Client: My target is a bacterial Sel1 repeat family protein: MNFEEFKTSLSLQRPPENISAYLKALWFAGKDDWESSHHTAQDIHDKSGSWIHAYLHREEGDTFNANYWYNKAARRMPGYSVQQEWEEIVKELLDTGC

My starting design is an 89-residue minibinder: SKELLTEFEVNIGGVMVKVRAYRISEGKYLLDVDGTEDEGESEEHLLNLLALYLGEKLTEAIPEPSKSEMEEAKRQYKKAKRIVEEAVQ

Folding the sequences together gives this model.
């Protein structure tokens, strides 16, 4: 699945079945379903999971919590838009086969 | 030279953290958190730096905070944010 196919999948009512939990969390975020996205991400405990957590808290405007999670991900909050960050995370996950 | 806008302490994760914010020039700021300095290129950038450095202080003080510890740290951060917002206006 490439990035354009992933974006097109946002028109569906459910996430594609053959994608990772990381991508499912981002799929829900792309649907503006923060609760489902956060619930999906909460059990992912690696640096990619921390990055998704950071993004979700940034997107909701909780900058302090977001920066806690960016620190755990060994990253810094980007200077570019939340939409651009969503795309970057999705592209990186697709490129690494997650 | 720089103009001190505000100086205060805030309790993050049970540790008192000294914060100073300065105006360097029109629209440019300096943030000092317990001696660590960084420059803000706007009010928004300054506030993002505040969240960043206080988040680091929380990680140092409580690496894995409970839900209640995180909520308390967020309350203290919001107090700090309000103080800085008022000082730059």
């Amino acid at each position: 699945m490439n990035f354009e196919e992933f974006k097109t999948s946002l028109s569906l009512q459910r996430p594609p079945e053959n994608i990772s939990a990381y991508l499912k969390a981002l799929w829900f975020a792309g649907k503006d379903d923060w609760e489902s996205s956060h619930h999906t991400a909460q059990d992912i405990h690696d640096k990619s999971g921390s990055w998704i957590h950071a993004y979700l808290h940034r997107e909701e405007g909780d900058t302090f919590n977001a920066n806690y999670w960016y620190n755990k991900a060994a990253r810094r909050m980007p200077g570019y838009s939340v939409q651009q960050e969503w795309e970057e995370i999705v592209k990186e996950l697709l490129d690494t086969g997650c | 030279s720089k103009e001190l806008l505000t100086e205060f302490e805030v309790n993050i994760g049970g540790v008192m953290v000294k914060v100073r914010a300065y105006r360097i020039s029109e629209g440019k700021y300096l943030l000092d958190v317990d001696g660590t300095e960084d420059e803000g290129e706007s009010e928004e950038h300054l506030l993002n730096l505040l969240a960043l450095y206080l988040g680091e202080k929380l990680t140092e003080a409580i690496p894995e905070p409970s839900k209640s510890e995180m909520e308390e740290a967020k309350r203290q951060y919001k107090k700090a944010k309000r103080i800085v917002e008022e000082a730059v206006q």

Where do they meet?

Consultant: At a largely helical patch. Binder Leu58, Ala73, Lys74 and Tyr77 gather around target Phe64, while binder Leu58, Pro65 and Met70 cover target Tyr68. The binder's first helix also meets target Thr63, Asn67 and Arg76. None of these binders has been made or tested; structures and outcomes alike are computed.

Client: What consequence does p.Glu56Asn/p.Pro63Ile/p.Tyr77Phe have for binding?

Consultant: Predicted binding becomes weaker. In the starting binder, Glu56 grazes target Asn71, loop residue Pro63 has a backbone hydrogen bond with target Tyr68, and Tyr77 rests against target Phe64. The variant cannot be placed reliably, and no single swap can be blamed. The start remains the current lead.

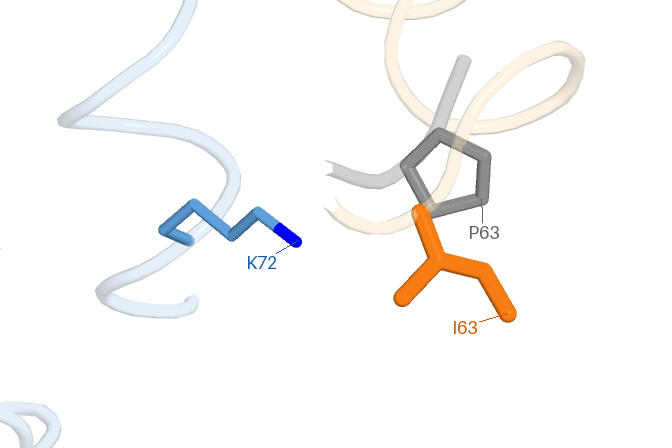
The p.Pro63Ile swap near target Lys72, with the old side chain gray, the new one orange and the target blue. Only one of the repeated predictions is pictured each time, with dashes for its possible hydrogen bonds; the discussion ignores those that don't recur across predictions.

Client: What does p.Gly40Ala/p.Gly55Ala/p.Glu56Gln do to affinity?

Consultant: It raises predicted affinity, and this becomes the current lead. In the binder's first helix, Ala55 settles against target Phe64 and Asn67, where glycine offered little contact. Binder Gln56 only brushes the target, Ala40 has no lasting contact, and Glu64 gains a salt bridge to target Lys72. The methyl at 55 plausibly fills a gap, though this variant cannot apportion credit.

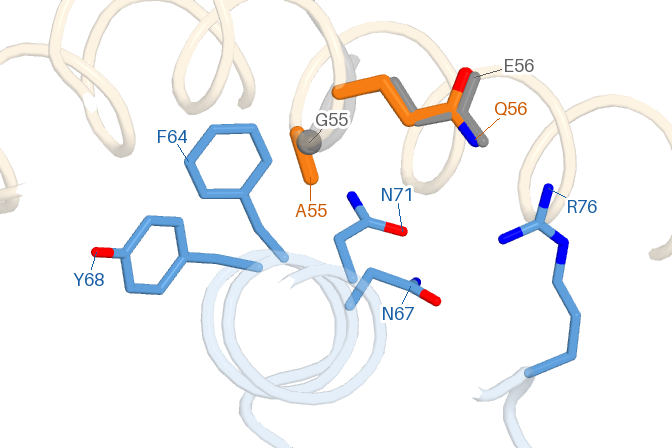
The p.Gly55Ala/p.Glu56Gln swaps beside target Phe64, Asn67, Tyr68, Asn71 and Arg76.

Client: Would p.Thr6Val/p.Leu52Gln/p.Gln56Glu hurt the binder's grip?

Consultant: No, predicted binding holds about steady, and the current lead stays. Binder Leu52 lies against target Asn67 and Arg76, whereas glutamine only skims them. Binder position 56 remains marginal and position 6 makes no stable contact. Leucine's packing may therefore be worth little.

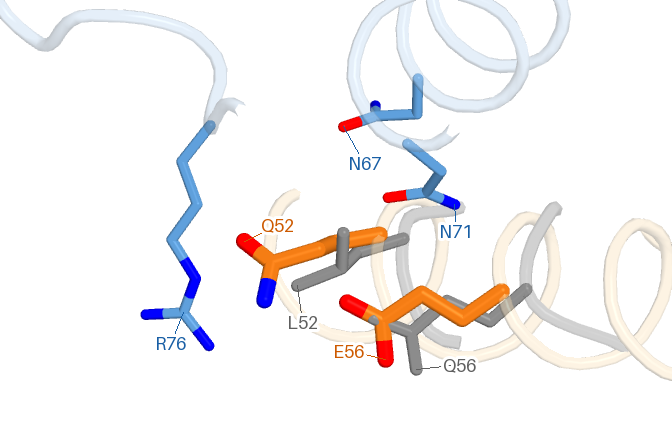
The p.Leu52Gln/p.Gln56Glu swaps beside target Asn67, Asn71 and Arg76.

Client: Characterise the effect of p.Leu52Tyr.

Consultant: Very favourable: predicted binding improves greatly, making this the current lead. Binder Tyr52 keeps leucine's contacts, adds packing and a backbone hydrogen bond with target Asn71, and hydrogen-bonds to target Arg76. A broad ring probably suits these flat amide and guanidinium groups. Binder Asp38 also gains a salt bridge to target Arg76, and binder Asn48 engages target Asn67 and Met77.

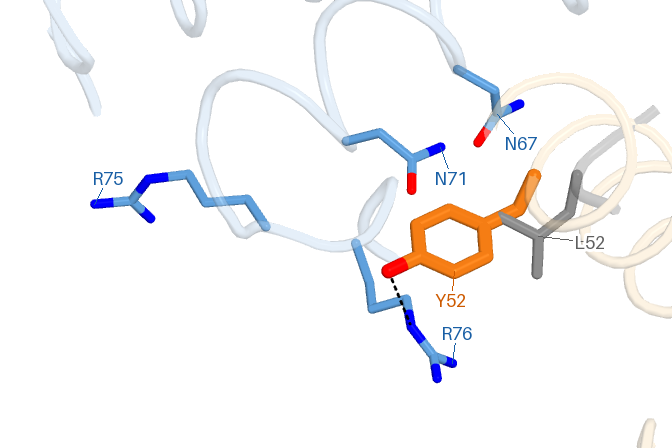
The p.Leu52Tyr swap among target Asn67, Asn71, Arg75 and Arg76.

Client: Is p.Glu43Leu/p.Tyr52Phe/p.Ala55Ile a favourable change?

Consultant: No, it is predicted to be highly unfavourable. Binder Phe52 retains only its packing against target Arg76. The bulkier Ile55 reaches target Asn71, but binder Ala51 and Leu58 lose target Thr63 and Phe64, respectively. Binder position 43 has no regular partner either way. Isoleucine may wedge the helix away, although its effect is not isolated.

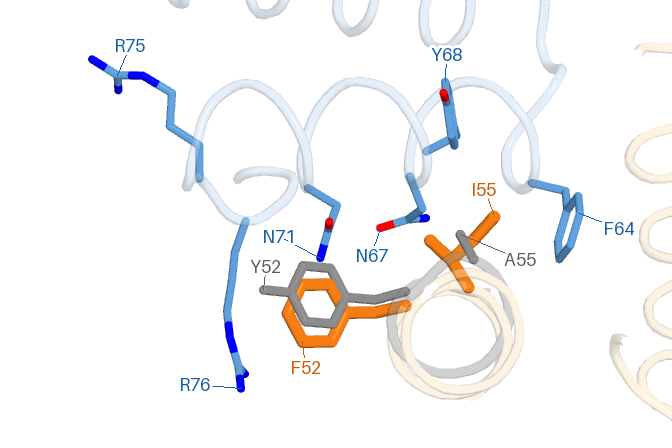
The p.Tyr52Phe/p.Ala55Ile swaps near target Phe64, Asn67, Tyr68, Asn71 and Arg76.

Client: What consequence does p.Lys2Arg/p.Thr6Val/p.Arg20Glu have?

Consultant: Essentially none; modelled binding is unchanged. These positions, in the binder's opening loop and first two strands, have no persistent target contact before or after, which probably explains it. The swaps are not kept.

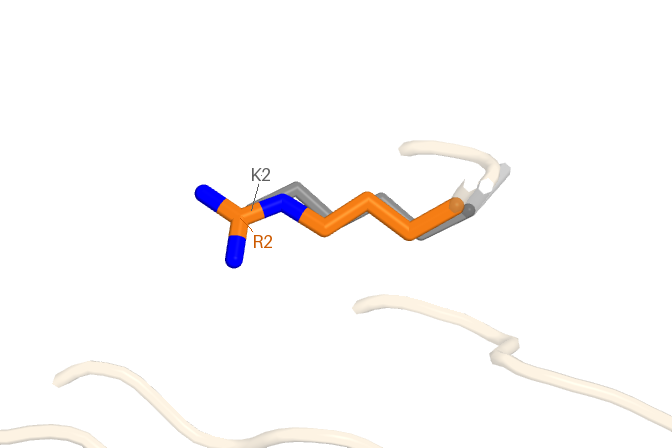
The p.Lys2Arg swap, with no target residue near enough to draw.

Client: What does p.Ala55Gly do to affinity?

Consultant: It sharply reduces predicted affinity. In the current lead, Ala55 nestles against target Phe64, Asn67 and Tyr68; glycine hardly reaches the surface. Binder Leu58 picks up target Tyr68, evidently without compensating. This single swap shows that the methyl matters, probably both by filling space and by steadying the helix, which flexible glycine does poorly.

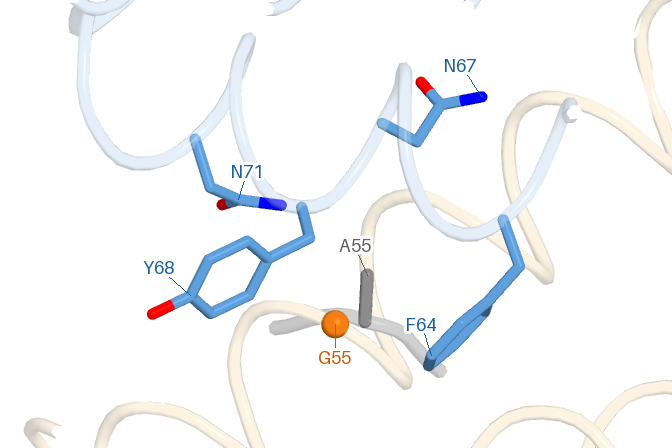
The p.Ala55Gly swap facing target Phe64, Asn67, Tyr68 and Asn71.

Client: Would p.Asn48Asp hurt the grip?

Consultant: Yes, it is expected to weaken binding greatly. Asn48, in the binder's first helix, hydrogen-bonds to target Asn67 and leans on target Met77. Aspartate keeps neither contact, and binder Ala51 loses its packing too, despite new contacts farther along. The shapes are similar, so the likely cause is exchanging a neutral hydrogen-bond donor for a charged acceptor.

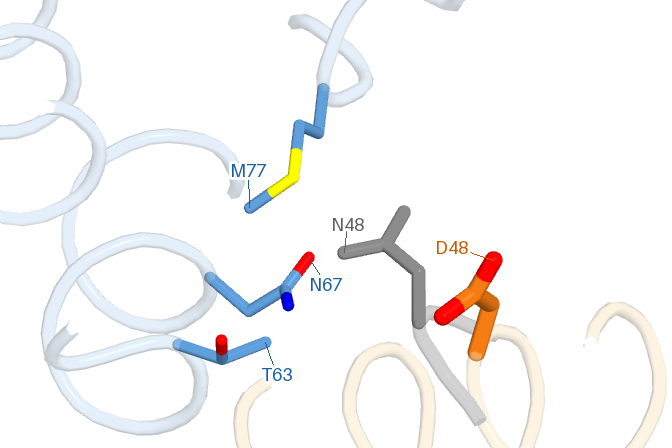
The p.Asn48Asp swap near target Thr63, Asn67 and Met77.

Client: Characterise the effect of p.Leu49Glu/p.Met70Gly/p.Ala73Thr.

Consultant: Very unfavourable: predicted binding suffers badly. In the current lead's second helix, Met70 covers target Phe64 and Tyr68, and Ala73 meets that same Phe64; binder Leu49 just grazes target Arg76. No dependable bound arrangement emerges for the variant. Uncovering the aromatic rings could contribute, but the swaps cannot be separated.

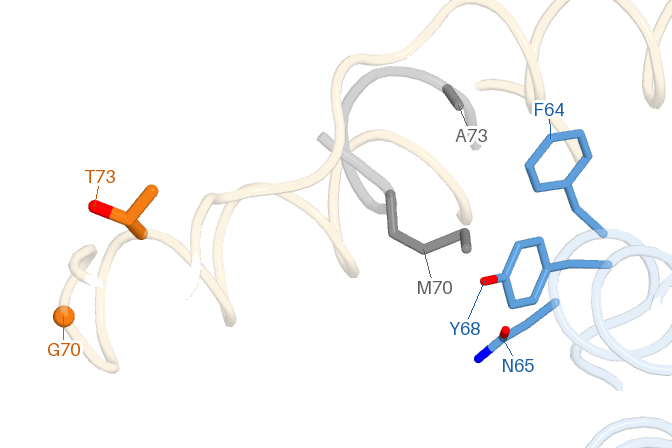
The p.Met70Gly/p.Ala73Thr swaps, overlaid on the current lead's pose, near target Phe64, Asn65 and Tyr68.

Client: Is p.Ala73Leu favourable?

Consultant: No, the prediction is strongly unfavourable. Either side chain touches target Phe64, while binder Leu58 gains target Tyr68 and binder Ala51 loses target Thr63. Those modest shifts hardly explain so large a drop. Perhaps leucine is too big here and tilts the binder.

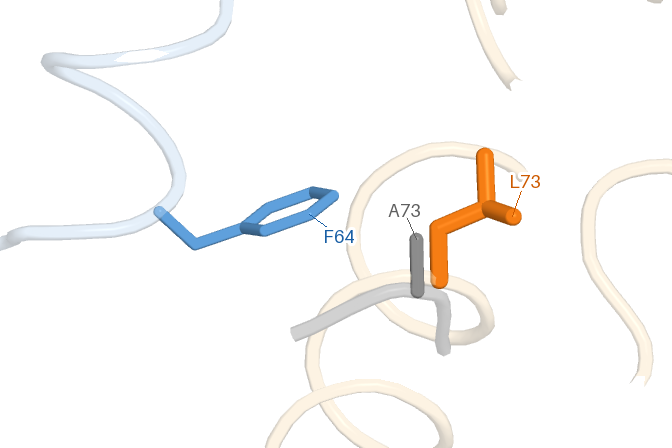
The p.Ala73Leu swap beside target Phe64.

Client: What consequence does p.Ala51Thr have?

Consultant: Computed binding becomes much weaker. Binder Ala51 fits against target Thr63, Phe64 and Asn67, and threonine loses the last of these. Contacts appear elsewhere, but binder Asp38 loses its salt bridge and binder Asn48 both its partners. A branched side chain seemingly prevents this end of the helix from seating closely.

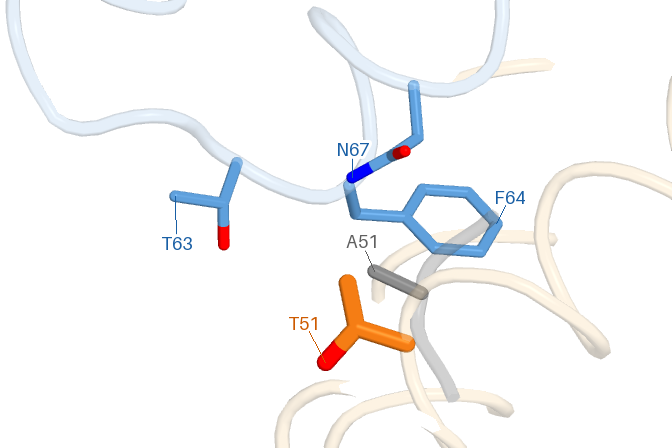
The p.Ala51Thr swap facing target Thr63, Phe64 and Asn67.

Client: What does p.Tyr52Asn/p.Tyr53Asp/p.Pro63Met do to affinity?

Consultant: It reduces predicted affinity steeply. In the current lead, both tyrosines hydrogen-bond to target Arg76, and Pro63 has a backbone hydrogen bond with target Lys72. The variant's placement is too uncertain to describe new contacts. Removing two rings and a loop-stiffening proline could cost both surface and shape.

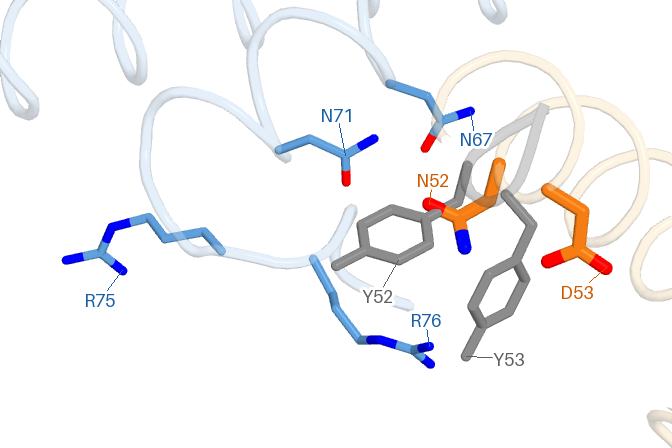
The p.Tyr52Asn/p.Tyr53Asp swaps near target Asn67, Asn71, Arg75 and Arg76.

Client: Would p.Lys74Leu hurt the grip?

Consultant: Yes, predicted binding weakens. Lys74, on the binder's second helix, lies against target Phe64 and forms a salt bridge with target Asp62. Leucine preserves the packing but cannot pair with the acid, which suggests that the charge itself contributes.

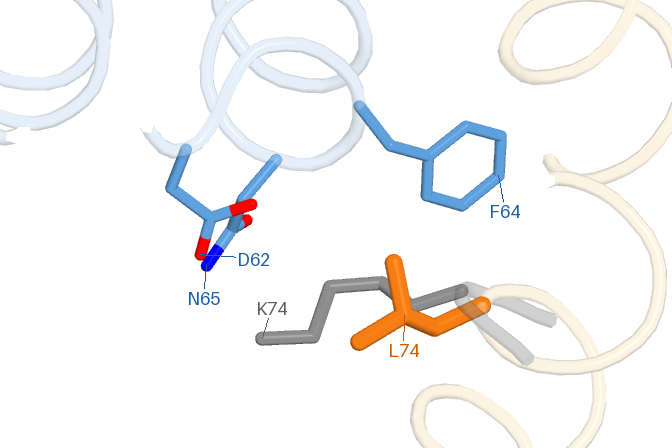
The p.Lys74Leu swap beside target Asp62, Phe64 and Asn65.

Client: Characterise the effect of p.Ala73Lys/p.Lys74Trp/p.Tyr77Gln.

Consultant: Very unfavourable: modelled binding suffers heavily. All three original binder residues touch target Phe64, and Lys74 also pairs with target Asp62. The variant yields no trustworthy complex, so crowding around the ring and loss of that pairing are only possible explanations.

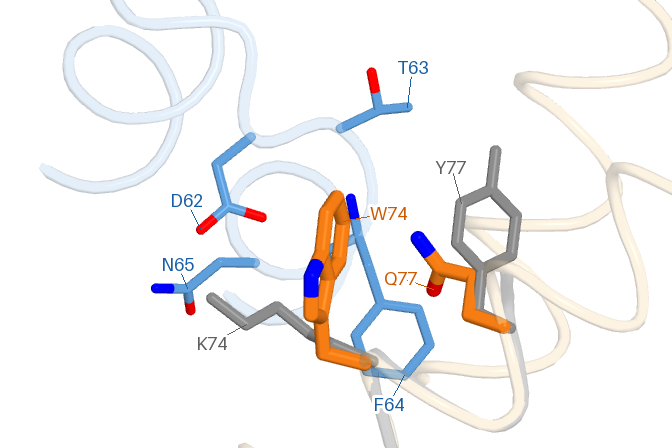
The p.Lys74Trp/p.Tyr77Gln swaps, overlaid on the current lead's pose, near target Asp62, Thr63, Phe64 and Asn65.

Client: Is p.Asp38Glu favourable?

Consultant: It is predicted to be about neutral, so the current lead stands. From the binder's fourth strand, either acid forms a salt bridge with target Arg76, although binder Ala51 slips off target Phe64 in the variant. The flexible arginine presumably accommodates the extra length.

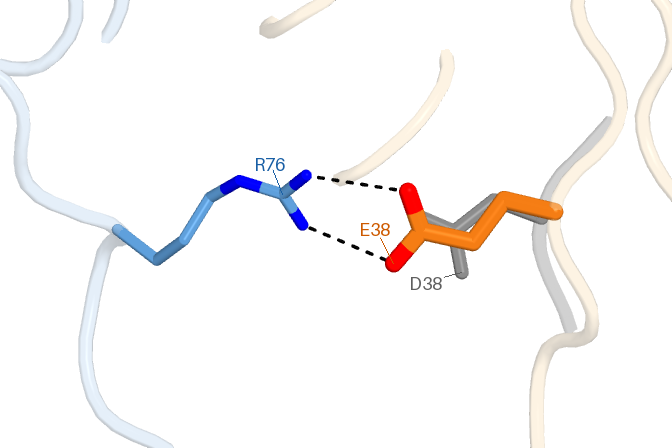
The p.Asp38Glu swap beside target Arg76.

Client: What consequence does p.Tyr52Phe/p.Gln56Ser/p.Leu58Ile have?

Consultant: Little; predicted binding is about the same, and the swaps are not kept. Binder Phe52 retains tyrosine's packing and backbone hydrogen bond, losing the hydrogen bond to target Arg76. Binder Ser56 gives up glutamine's hydrogen bond to target Asn71, and Ile58 meets target Tyr68 instead of Phe64. Binder Pro63 and Met70 also lose contacts. This tolerance suggests that the ring at 52 matters more than its hydroxyl.

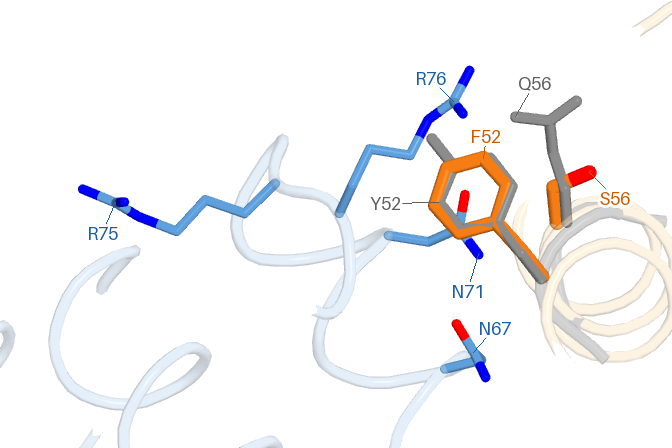
The p.Tyr52Phe/p.Gln56Ser swaps near target Asn67, Asn71, Arg75 and Arg76.

Client: Which design comes out best overall?

Consultant: The one carrying p.Gly40Ala/p.Leu52Tyr/p.Gly55Ala/p.Glu56Gln. It is predicted to bind far better than the start, with a confidently modelled interface. Its sequence is: SKELLTEFEVNIGGVMVKVRAYRISEGKYLLDVDGTEDEAESEEHLLNLLAYYLAQKLTEAIPEPSKSEMEEAKRQYKKAKRIVEEAVQ

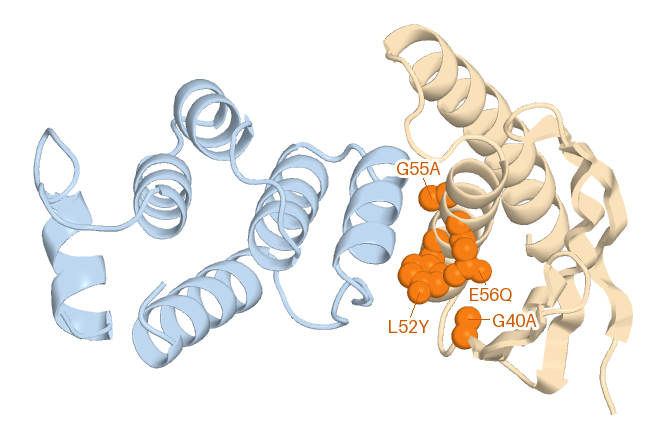
The whole final complex, with the target pale blue, the binder pale orange and side chains that differ from the start as orange spheres.

Client: What does this target want from a binder?

Consultant: The predictions favour an aromatic ring at binder position 52, spread across target Asn67, Asn71 and Arg76. Around target Phe64, they favour alanine at binder positions 51, 55 and 73, accompanied by larger side chains such as Met70 and Tyr77, whose individual worth is not isolated. They also favour matched polar partners on the binder: a neutral amide at 48 for target Asn67 and a positive charge at 74 for target Asp62. Either acid serves at binder position 38, opposite target Arg76.

They argue against extra bulk at binder positions 51 and 73, glycine and possibly large residues at 55, aspartate at 48, and stripping the rings from 52 and 53. Binder positions 56 and 58 appear more forgiving, and the swaps at 2, 6 and 20, outside the interface, bring no predicted gain.